# Side-chain swaps in a minibinder against a peptidoglycan-binding domain-containing protein

The target was a bacterial peptidoglycan-binding domain-containing protein.

Target sequence: MADKNLSGLAWFKANQSKYPNSNKISALASGFKTSVQAFEKALKAAGATIIVSSTKRNKSRAYIMRYAWDVANKKTAPDKVPKITGVDINWDHGDAAKSIKAAKEMIGSSGFNIAYKPSLTSRHIEGKAIDWTIKWNKELKIKDKKGKEVVIKSSPKSGQNKELHAVGKTYGVVKLASDPPHWSTDGR

Starting minibinder: MLLTFETIEAARRFARNLRKYGPVRIYRGRDHFVVVQRLVRDGIRMYNVYVLNLRGEIEAHVEYEANEVEELREFLRKRGVVEIN

Computed backbone of the complex, before any changes:
Amino acid sequence: MADKNLSGLAWFKANQSKYPNSNKISALASGFKTSVQAFEKALKAAGATIIVSSTKRNKSRAYIMRYAWDVANKKTAPDKVPKITGVDINWDHGDAAKSIKAAKEMIGSSGFNIAYKPSLTSRHIEGKAIDWTIKWNKELKIKDKKGKEVVIKSSPKSGQNKELHAVGKTYGVVKLASDPPHWSTDGR
Amino acid sequence: MLLTFETIEAARRFARNLRKYGPVRIYRGRDHFVVVQRLVRDGIRMYNVYVLNLRGEIEAHVEYEANEVEELREFLRKRGVVEIN
């Protein structure tokens, strides 16, 4: 019986776009979403411009990548891959060699192009990180979470400004200094 | 457009800070730079793409997974940029 949900390159090409990562604040986990919305409101009220480039990475996408890698590398048997709601994939072709070959195609250059064992969780996968570009002109007069006005005159006039990082922290939006657009619940 | 030693060096300084975490290429346009960093995040090859003004300040950021290389090429082509060393 032909199974339209069999893993492999055909499945990847037909289905991978159903599991997109997000660049919308609405996709963030509810606690962090509230924190980011409050900080965004304060930034916009202060006259900053904001472009969001990444928020939640799709859990189903992470699952597909991880188990394609695990099956391809013989770390999980095809018939032992845990099922997940919303992902209609059959990893087991009825033959171990066929199943492994199909997974190898999914992680190869024509598929996801996976270099290392994919993570099932991260701040982005949990909806607890945002990558965004923040800019303003001259000085930024921004209220922190407690309503105190902070006047930022220093450079850079952007999300890389250390005084802004202190303001963001009052909202629970913590900068990762080594990654220019990246903020999260804990700076990771 | 006036590309001075100072503007190019600002872009190179931005790129230098990123090279610790993966290969970086710098492209120059008429009035901006594009910096493309290739990295691995969460086990996935991807590109961080930064648009910089002539002062080396970030104007925009986009991400592409490695399987979106054609989208990255189109982004670069639309901006009319040329790689610099």

All structures and binding outcomes here were computed, and none was checked by experiment.

## 1. E65R

Swapping E65 for arginine, on the binder's fourth strand, was predicted to impair binding severely. The glutamate had formed a salt bridge with target R61 and a hydrogen bond with target N21. With arginine there, the binder could not be placed reliably, probably because a positive charge now faced another. The starting design remained the running best.

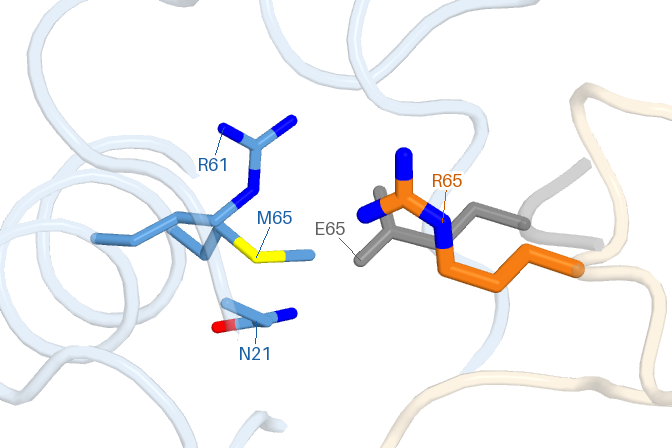
E65R near target N21, R61 and M65, with the old side chain in gray, the new one in orange and target residues in blue. Each close-up shows one of several predicted models, with close polar atoms joined by dashes; the text counts only contacts that most of the models share.

## 2. G43Q, I58A, E59V and A66L

This variant combined the loop swaps G43Q, I58A and A66L with E59V on strand 4, and it greatly underperformed in silico. Binder G43 had shared a backbone hydrogen bond with target Y116, while I58, E59 and A66 had met target P180, K135 and N113, respectively. No dependable complex emerged. Glycine permits turns that strain other residues, so its loss may have mattered, but no swap could be singled out.

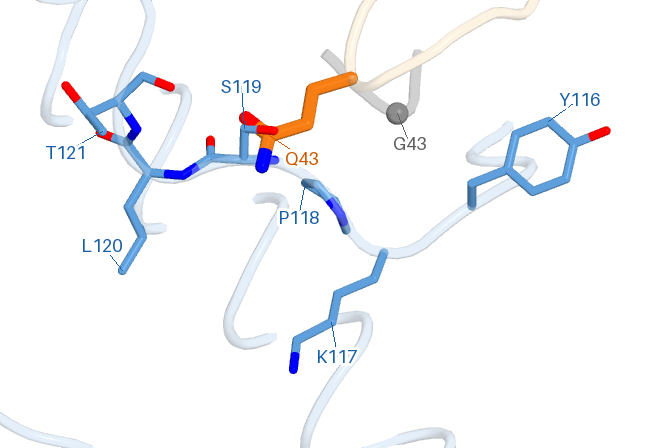
G43Q beside target Y116 through T121, with the variant laid onto the earlier design's pose.

## 3. D42H, Y50W and E63M

Predicted affinity decreased sharply with D42H in a loop, Y50W on strand 3 and E63M on strand 4. Binder D42 and E63 had each paired with target R57, and Y50 had rested against target P180 and P181. The variant's binding mode was uncertain. Stripping the acids from around R57 was one plausible cause, and crowding the prolines with tryptophan was another.

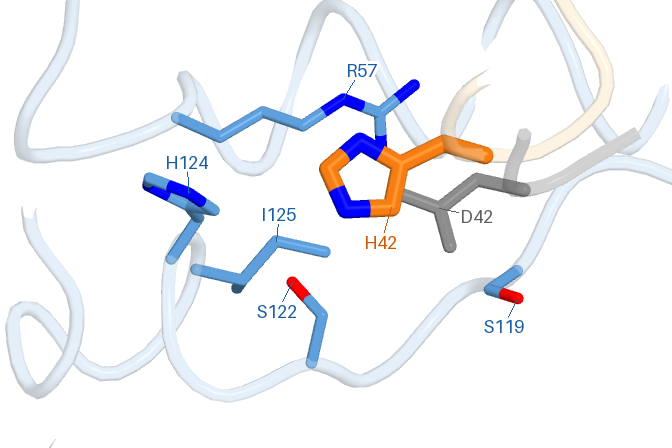
D42H with target R57, S119, S122 and H124.

## 4. R41L

On strand 2, R41L caused a large decrease in predicted affinity. The binder's arginine had formed salt bridges with target D131 and D179, despite lying near the positive target R57. Leucine offers no charge to those acids, which probably explained why the variant found no convincing position on the target.

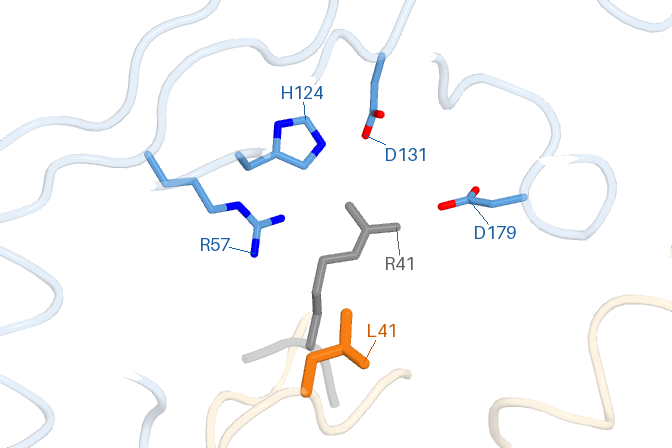
R41L among target R57, H124, D131 and D179.

## 5. R41K

At the same position, R41K was predicted to improve binding. Lysine preserved the salt bridges to target D131 and D179 and lay against target R57, although their like charges remained close. Elsewhere, binder N67 gained contact with target F112, and binder G43 lost its backbone bond to target Y116.

Read alongside the leucine result, this suggested that the site needed a positive charge and accommodated lysine's compact charged tip better than arginine's broad one. The variant became the running best.

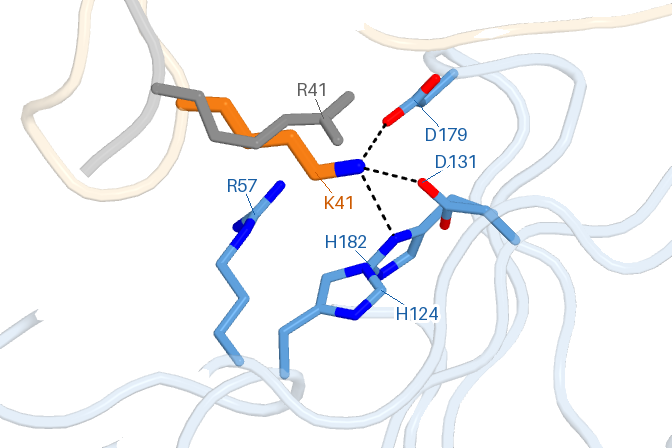
R41K among target R57, H124, D131, D179 and H182.

## 6. Q37R

Adding Q37R on strand 2 gave a variant that underperformed the running best in silico. Glutamine had made no lasting target contact, whereas arginine formed a salt bridge with target D179 and a hydrogen bond to the backbone of target S178. These apparently favorable contacts did not explain the decline, and the variant was set aside.

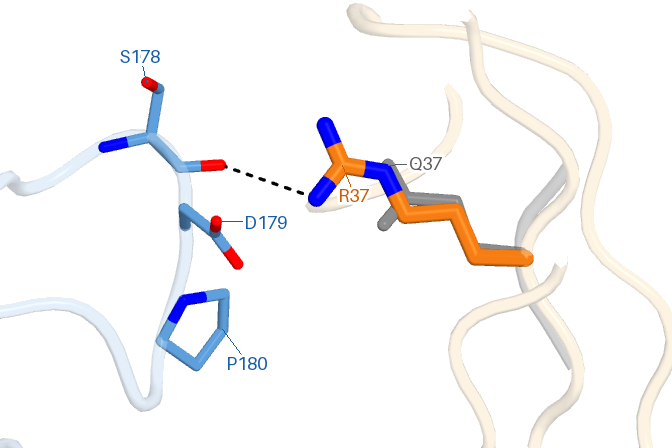
Q37R beside target S178, D179 and P180.

## 7. I8M, L52F and N67H

Together, I8M on helix 1, L52F on strand 3 and N67H in a loop decreased predicted affinity. Binder M8 stayed off the interface, and F52 only grazed target K135. H67 kept asparagine's contact with target F112, reached target F12 and Q16, and hydrogen-bonded to target R61. However, binder D42 lost its hydrogen bonds to target S119 and S122, and binder M46 left target R57. Those losses may have outweighed the gains.

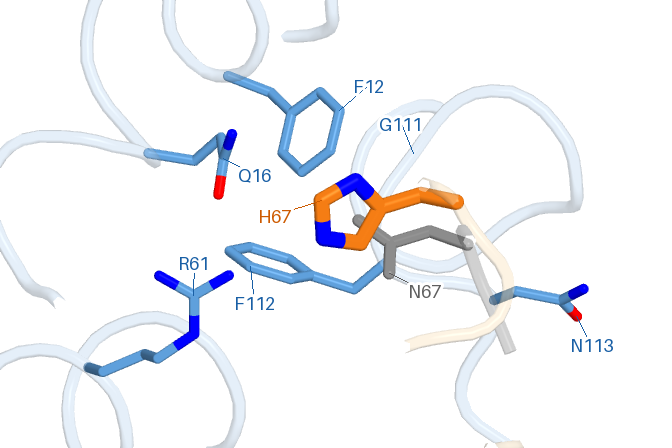
N67H with target F12, Q16, R61 and F112.

## 8. F14E, Y21E, Y50V and E65K

The helix 1 swaps F14E and Y21E, joined by Y50V and E65K on the strands, were predicted to impair binding greatly. Binder F14, Y21 and Y50 had covered the target loop from S178 to P181, and E65 had paired with target R61. No trustworthy arrangement was found. Losing the aromatic cover could have hurt, as could another charge reversal at binder position 65.

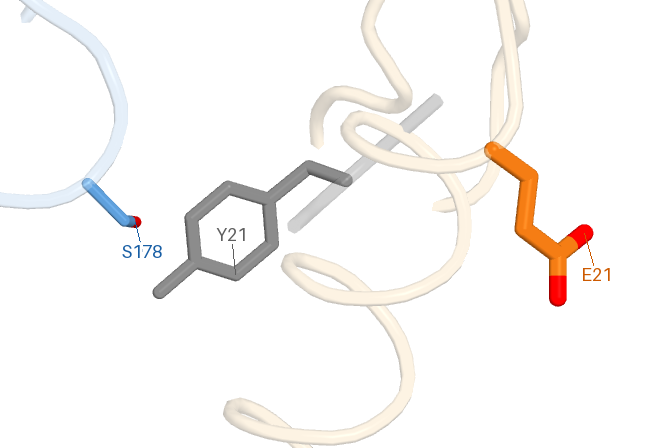
Y21E near target S178, with the variant superimposed on the earlier design's pose.

## 9. E59V

Tried alone, E59V on strand 4 lowered predicted affinity. Valine still touched target K135 but could not reproduce glutamate's salt bridge to it. Although binder N67 picked up a contact with target F12, the result suggested that nonpolar contact did not make up for the lost charge pairing in this design.

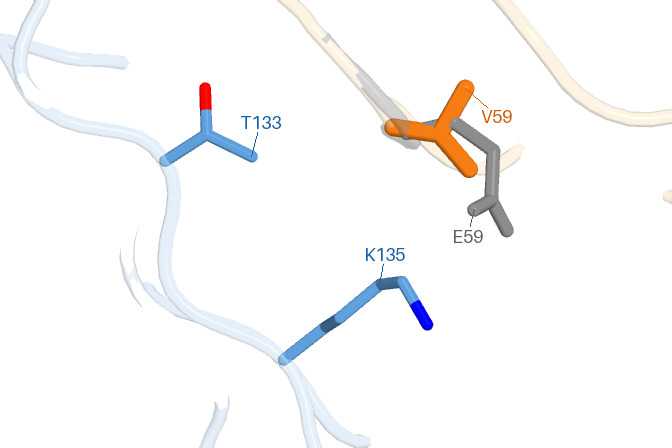
E59V beside target T133 and K135.

## 10. L39F

The strand 2 swap L39F underperformed in silico. Neither leucine nor phenylalanine made a persistent contact with the target, so the contacts offered no explanation. The running best still carried only R41K.

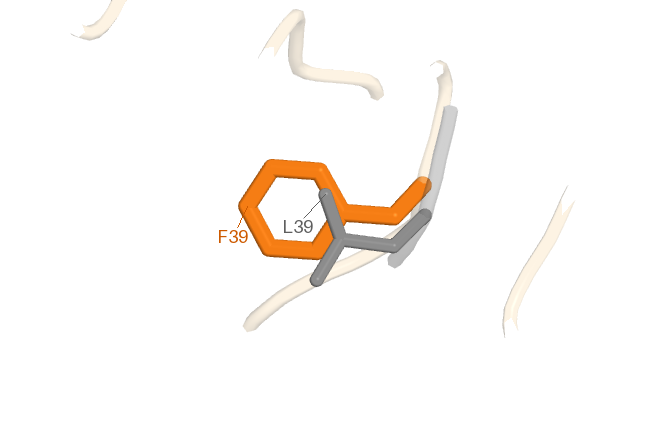
L39F, with no target residue close enough to be drawn.

## 11. L39F, Y64F, V69I and E71A

When L39F returned with Y64F on strand 4 and V69I and E71A on helix 2, predicted affinity was essentially unchanged. None of these positions engaged the target steadily, before or after. Elsewhere, binder Y21, V40 and K41 gained contacts with target P180, A115 and H124, respectively, while binder L18 and Y50 came away from target P180. The shifts may have balanced out, and the swaps were not kept.

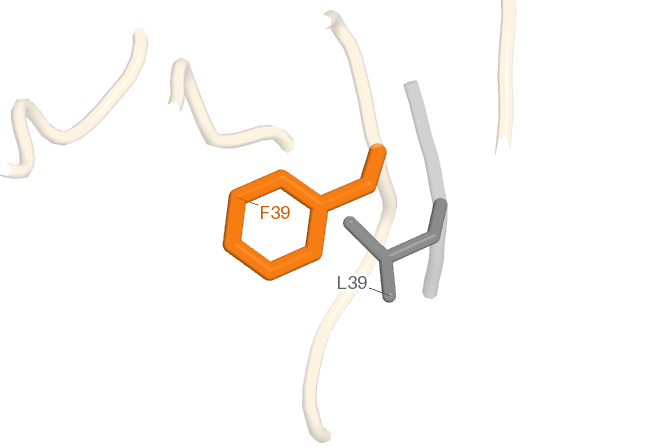
L39F in the combined variant, with no target residue within drawing range.

## 12. F33V, N48D, E59Q and V82E

A steep decrease in predicted affinity followed the strand swaps F33V, N48D and E59Q, made with V82E in a loop. Binder N48 had brushed target D179, and E59 had paired with target K135, while F33 and V82 had lain outside the interface. The new complex was too uncertain to interpret. Possible causes included an added acid near target D179, the missing salt bridge and a disturbed binder fold.

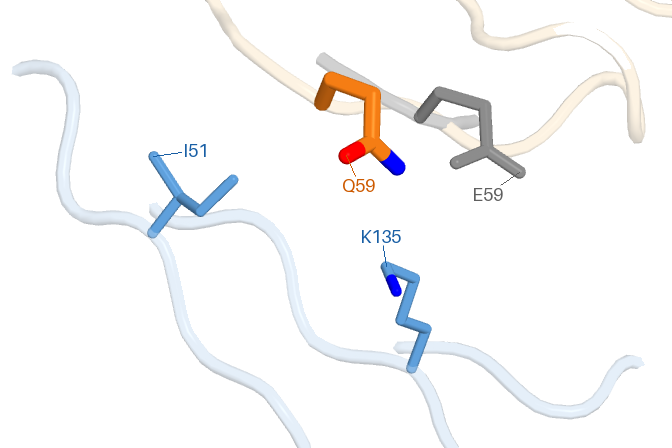
E59Q with target I51 and K135.

## 13. D42R, E59N, H61Q and E65Q

The loop swap D42R, with E59N, H61Q and E65Q on strand 4, underperformed by a wide margin in silico. Binder D42, E59 and E65 had formed salt bridges with target R57, K135 and R61, respectively, and binder H61 had hydrogen-bonded to target S53. The variant could not be positioned with confidence, consistent with a loss of charge complementarity to those basic target residues.

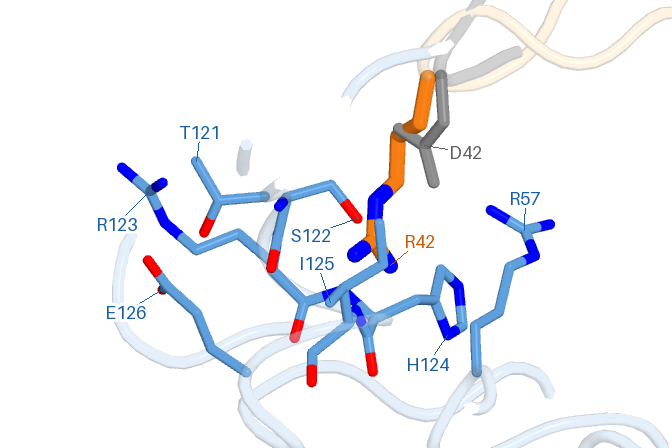
D42R near target R57, S122, R123 and H124, with the variant overlaid on the earlier design's pose.

## 14. Q37R, I58V, E63Q and N67H

With Q37R and E63Q on the strands and I58V and N67H in loops, the variant outperformed the running best in silico. Binder R37 gained a salt bridge to target D179 and contact with P180. V58 settled against target T133, which isoleucine had only skimmed. Q63 gave up glutamate's salt bridge with target R57 but hydrogen-bonded to target D131, plausibly relieving repulsion between acids. H67 extended beyond target F112 to F12, Q16 and R61.

Elsewhere, binder K41 bonded to target H124 and was no longer close to the charge of target R57, which also lost its pairing with binder D42. Q37R and N67H had each appeared in underperforming variants, so the benefit could be assigned only to the combination. All four swaps were carried forward.

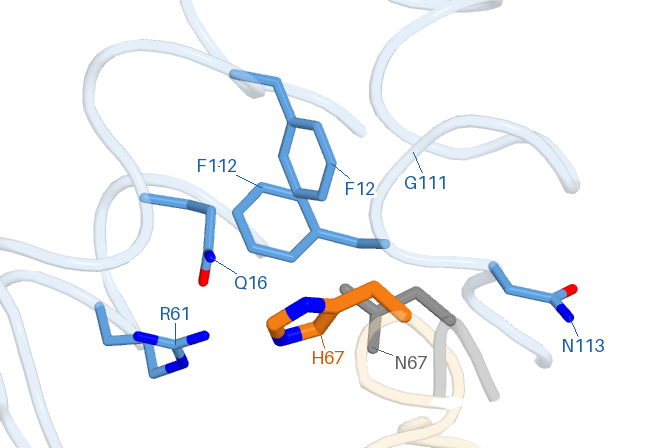
N67H in this combination, with target F12, Q16, R61 and F112.

## 15. D42W

In the binder loop after strand 2, D42W was predicted to impair binding heavily. Aspartate had by now only lightly touched the target loop around S119. Tryptophan pressed against target R57, S119, S122 and H124, but binder R37 lost its salt bridge to target D179, and K41 its hydrogen bond to target H124. The bulky ring may have gained contact at the expense of more valuable polar interactions.

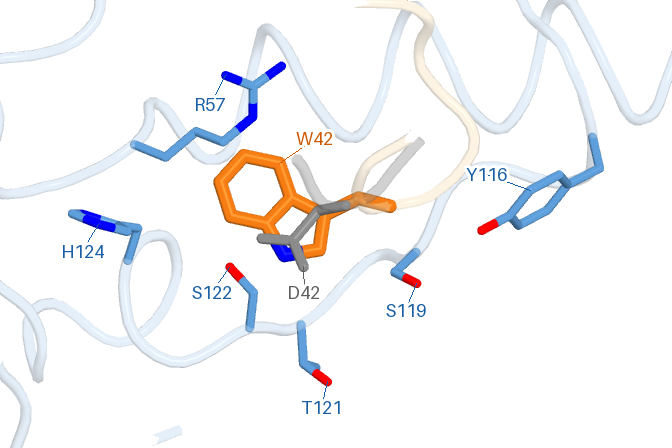
D42W among target R57, S119, S122 and H124.

## 16. N17E, A60E and L76A

Predicted affinity increased with N17E on helix 1, A60E on strand 4 and L76A on helix 2. Binder positions 17 and 76 stayed clear of the target, and E60, like the alanine before it, just brushed target I51. Binder Q63 gained a hydrogen bond and close contact with target S53, while binder E57 lost contact with target K135. The swapped residues' own contacts did not explain the gain, which may have been indirect. This variant became the running best.

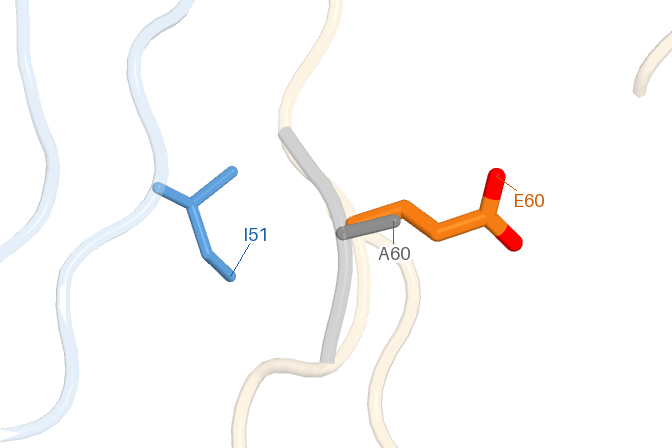
A60E beside target I51.

## 17. R37H, V40E, E65S and H67F

Combining R37H and V40E on strand 2 with E65S on strand 4 and H67F in the following loop was predicted to impair binding. Binder F67 lost histidine's hydrogen bond to target R61 but spread onto target I64 and M65. H37 lacked the salt bridge to target D179, E40 lost valine's contact with target A115, and S65 offered only a hydrogen bond where glutamate had paired with target R57 and R61. Binder K41 also lost its bridge to target D131. Broader hydrophobic contact apparently did not compensate.

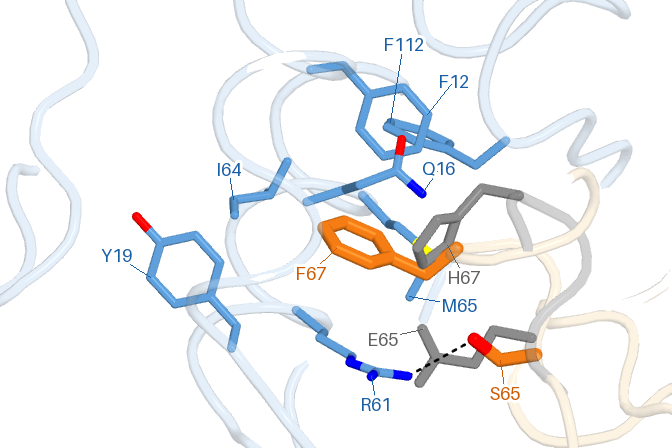
H67F and E65S near target F12, R61, I64, M65 and F112, with the old binder laid onto the new pose.

## 18. M46W, E59W, E65Q and H67R

The strand swaps M46W, E59W and E65Q, together with H67R in a loop, decreased predicted affinity drastically. Binder M46 and E59 had made only glancing contact with target R57 and I51, respectively, whereas E65 and H67 had both bonded to target R61. No reliable complex was obtained. Removing an acid and adding a positive charge near R61 may have caused repulsion, though the large tryptophans could also have interfered.

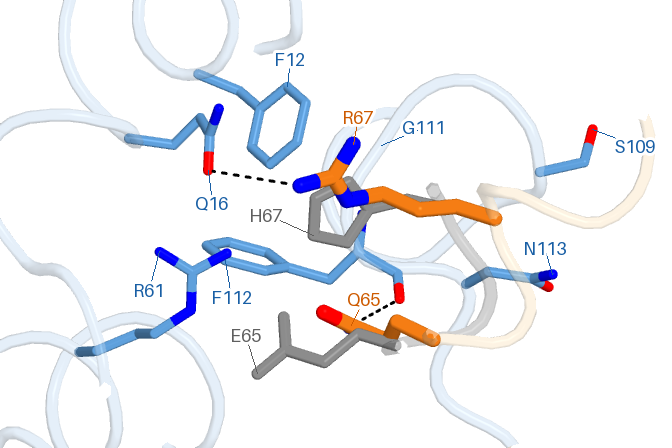
H67R and E65Q with target F12, Q16, R61 and F112.

## The best design and what the target favored

Variant 16 was the best overall and far outperformed the starting design in silico, with a confidently predicted interface. It carried N17E, Q37R, R41K, I58V, A60E, E63Q, N67H and L76A.

Final sequence: MLLTFETIEAARRFARELRKYGPVRIYRGRDHFVVVRRLVKDGIRMYNVYVLNLRGEVEEHVQYEAHEVEELREFARKRGVVEIN

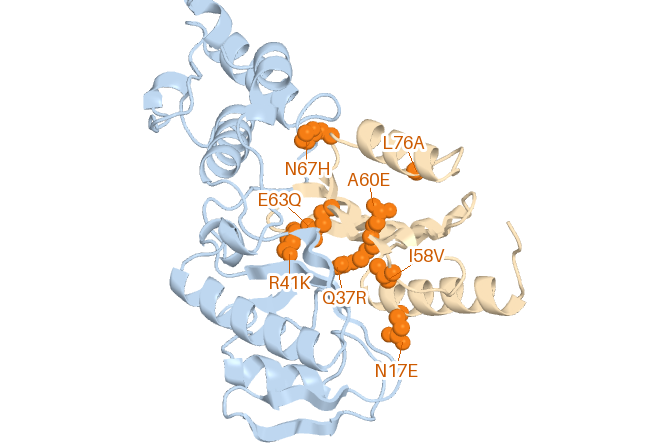
The whole final complex, with the target in pale blue, the binder in pale orange and side chains that differ from the start as orange spheres.

The predictions most clearly favored matching the target's local charges. Binder position 41 needed a positive side chain facing target D131 and D179, preferably lysine. Position 65 did best as glutamate facing target R57 and R61, and every variant that replaced it underperformed.

Around these anchors, the predictions favored a set supported only in combination: arginine at binder position 37 beside target D179, valine at 58 against target T133, neutral glutamine at 63 near target D131, and histidine at 67 against target F12 and F112. Unchanged binder residues completed the modelled interface. L18 and Y21 covered target P180, H61 met target S53 and P181, and the turn from V40 to R45 lay along the target loop from N113 to S119, with small residues at 42 and 43.

The swaps to avoid, according to the predictions, were those that removed the charge at binder position 41, reversed it at 65, put a bulky ring at 42, or traded salt bridges for nonpolar contact.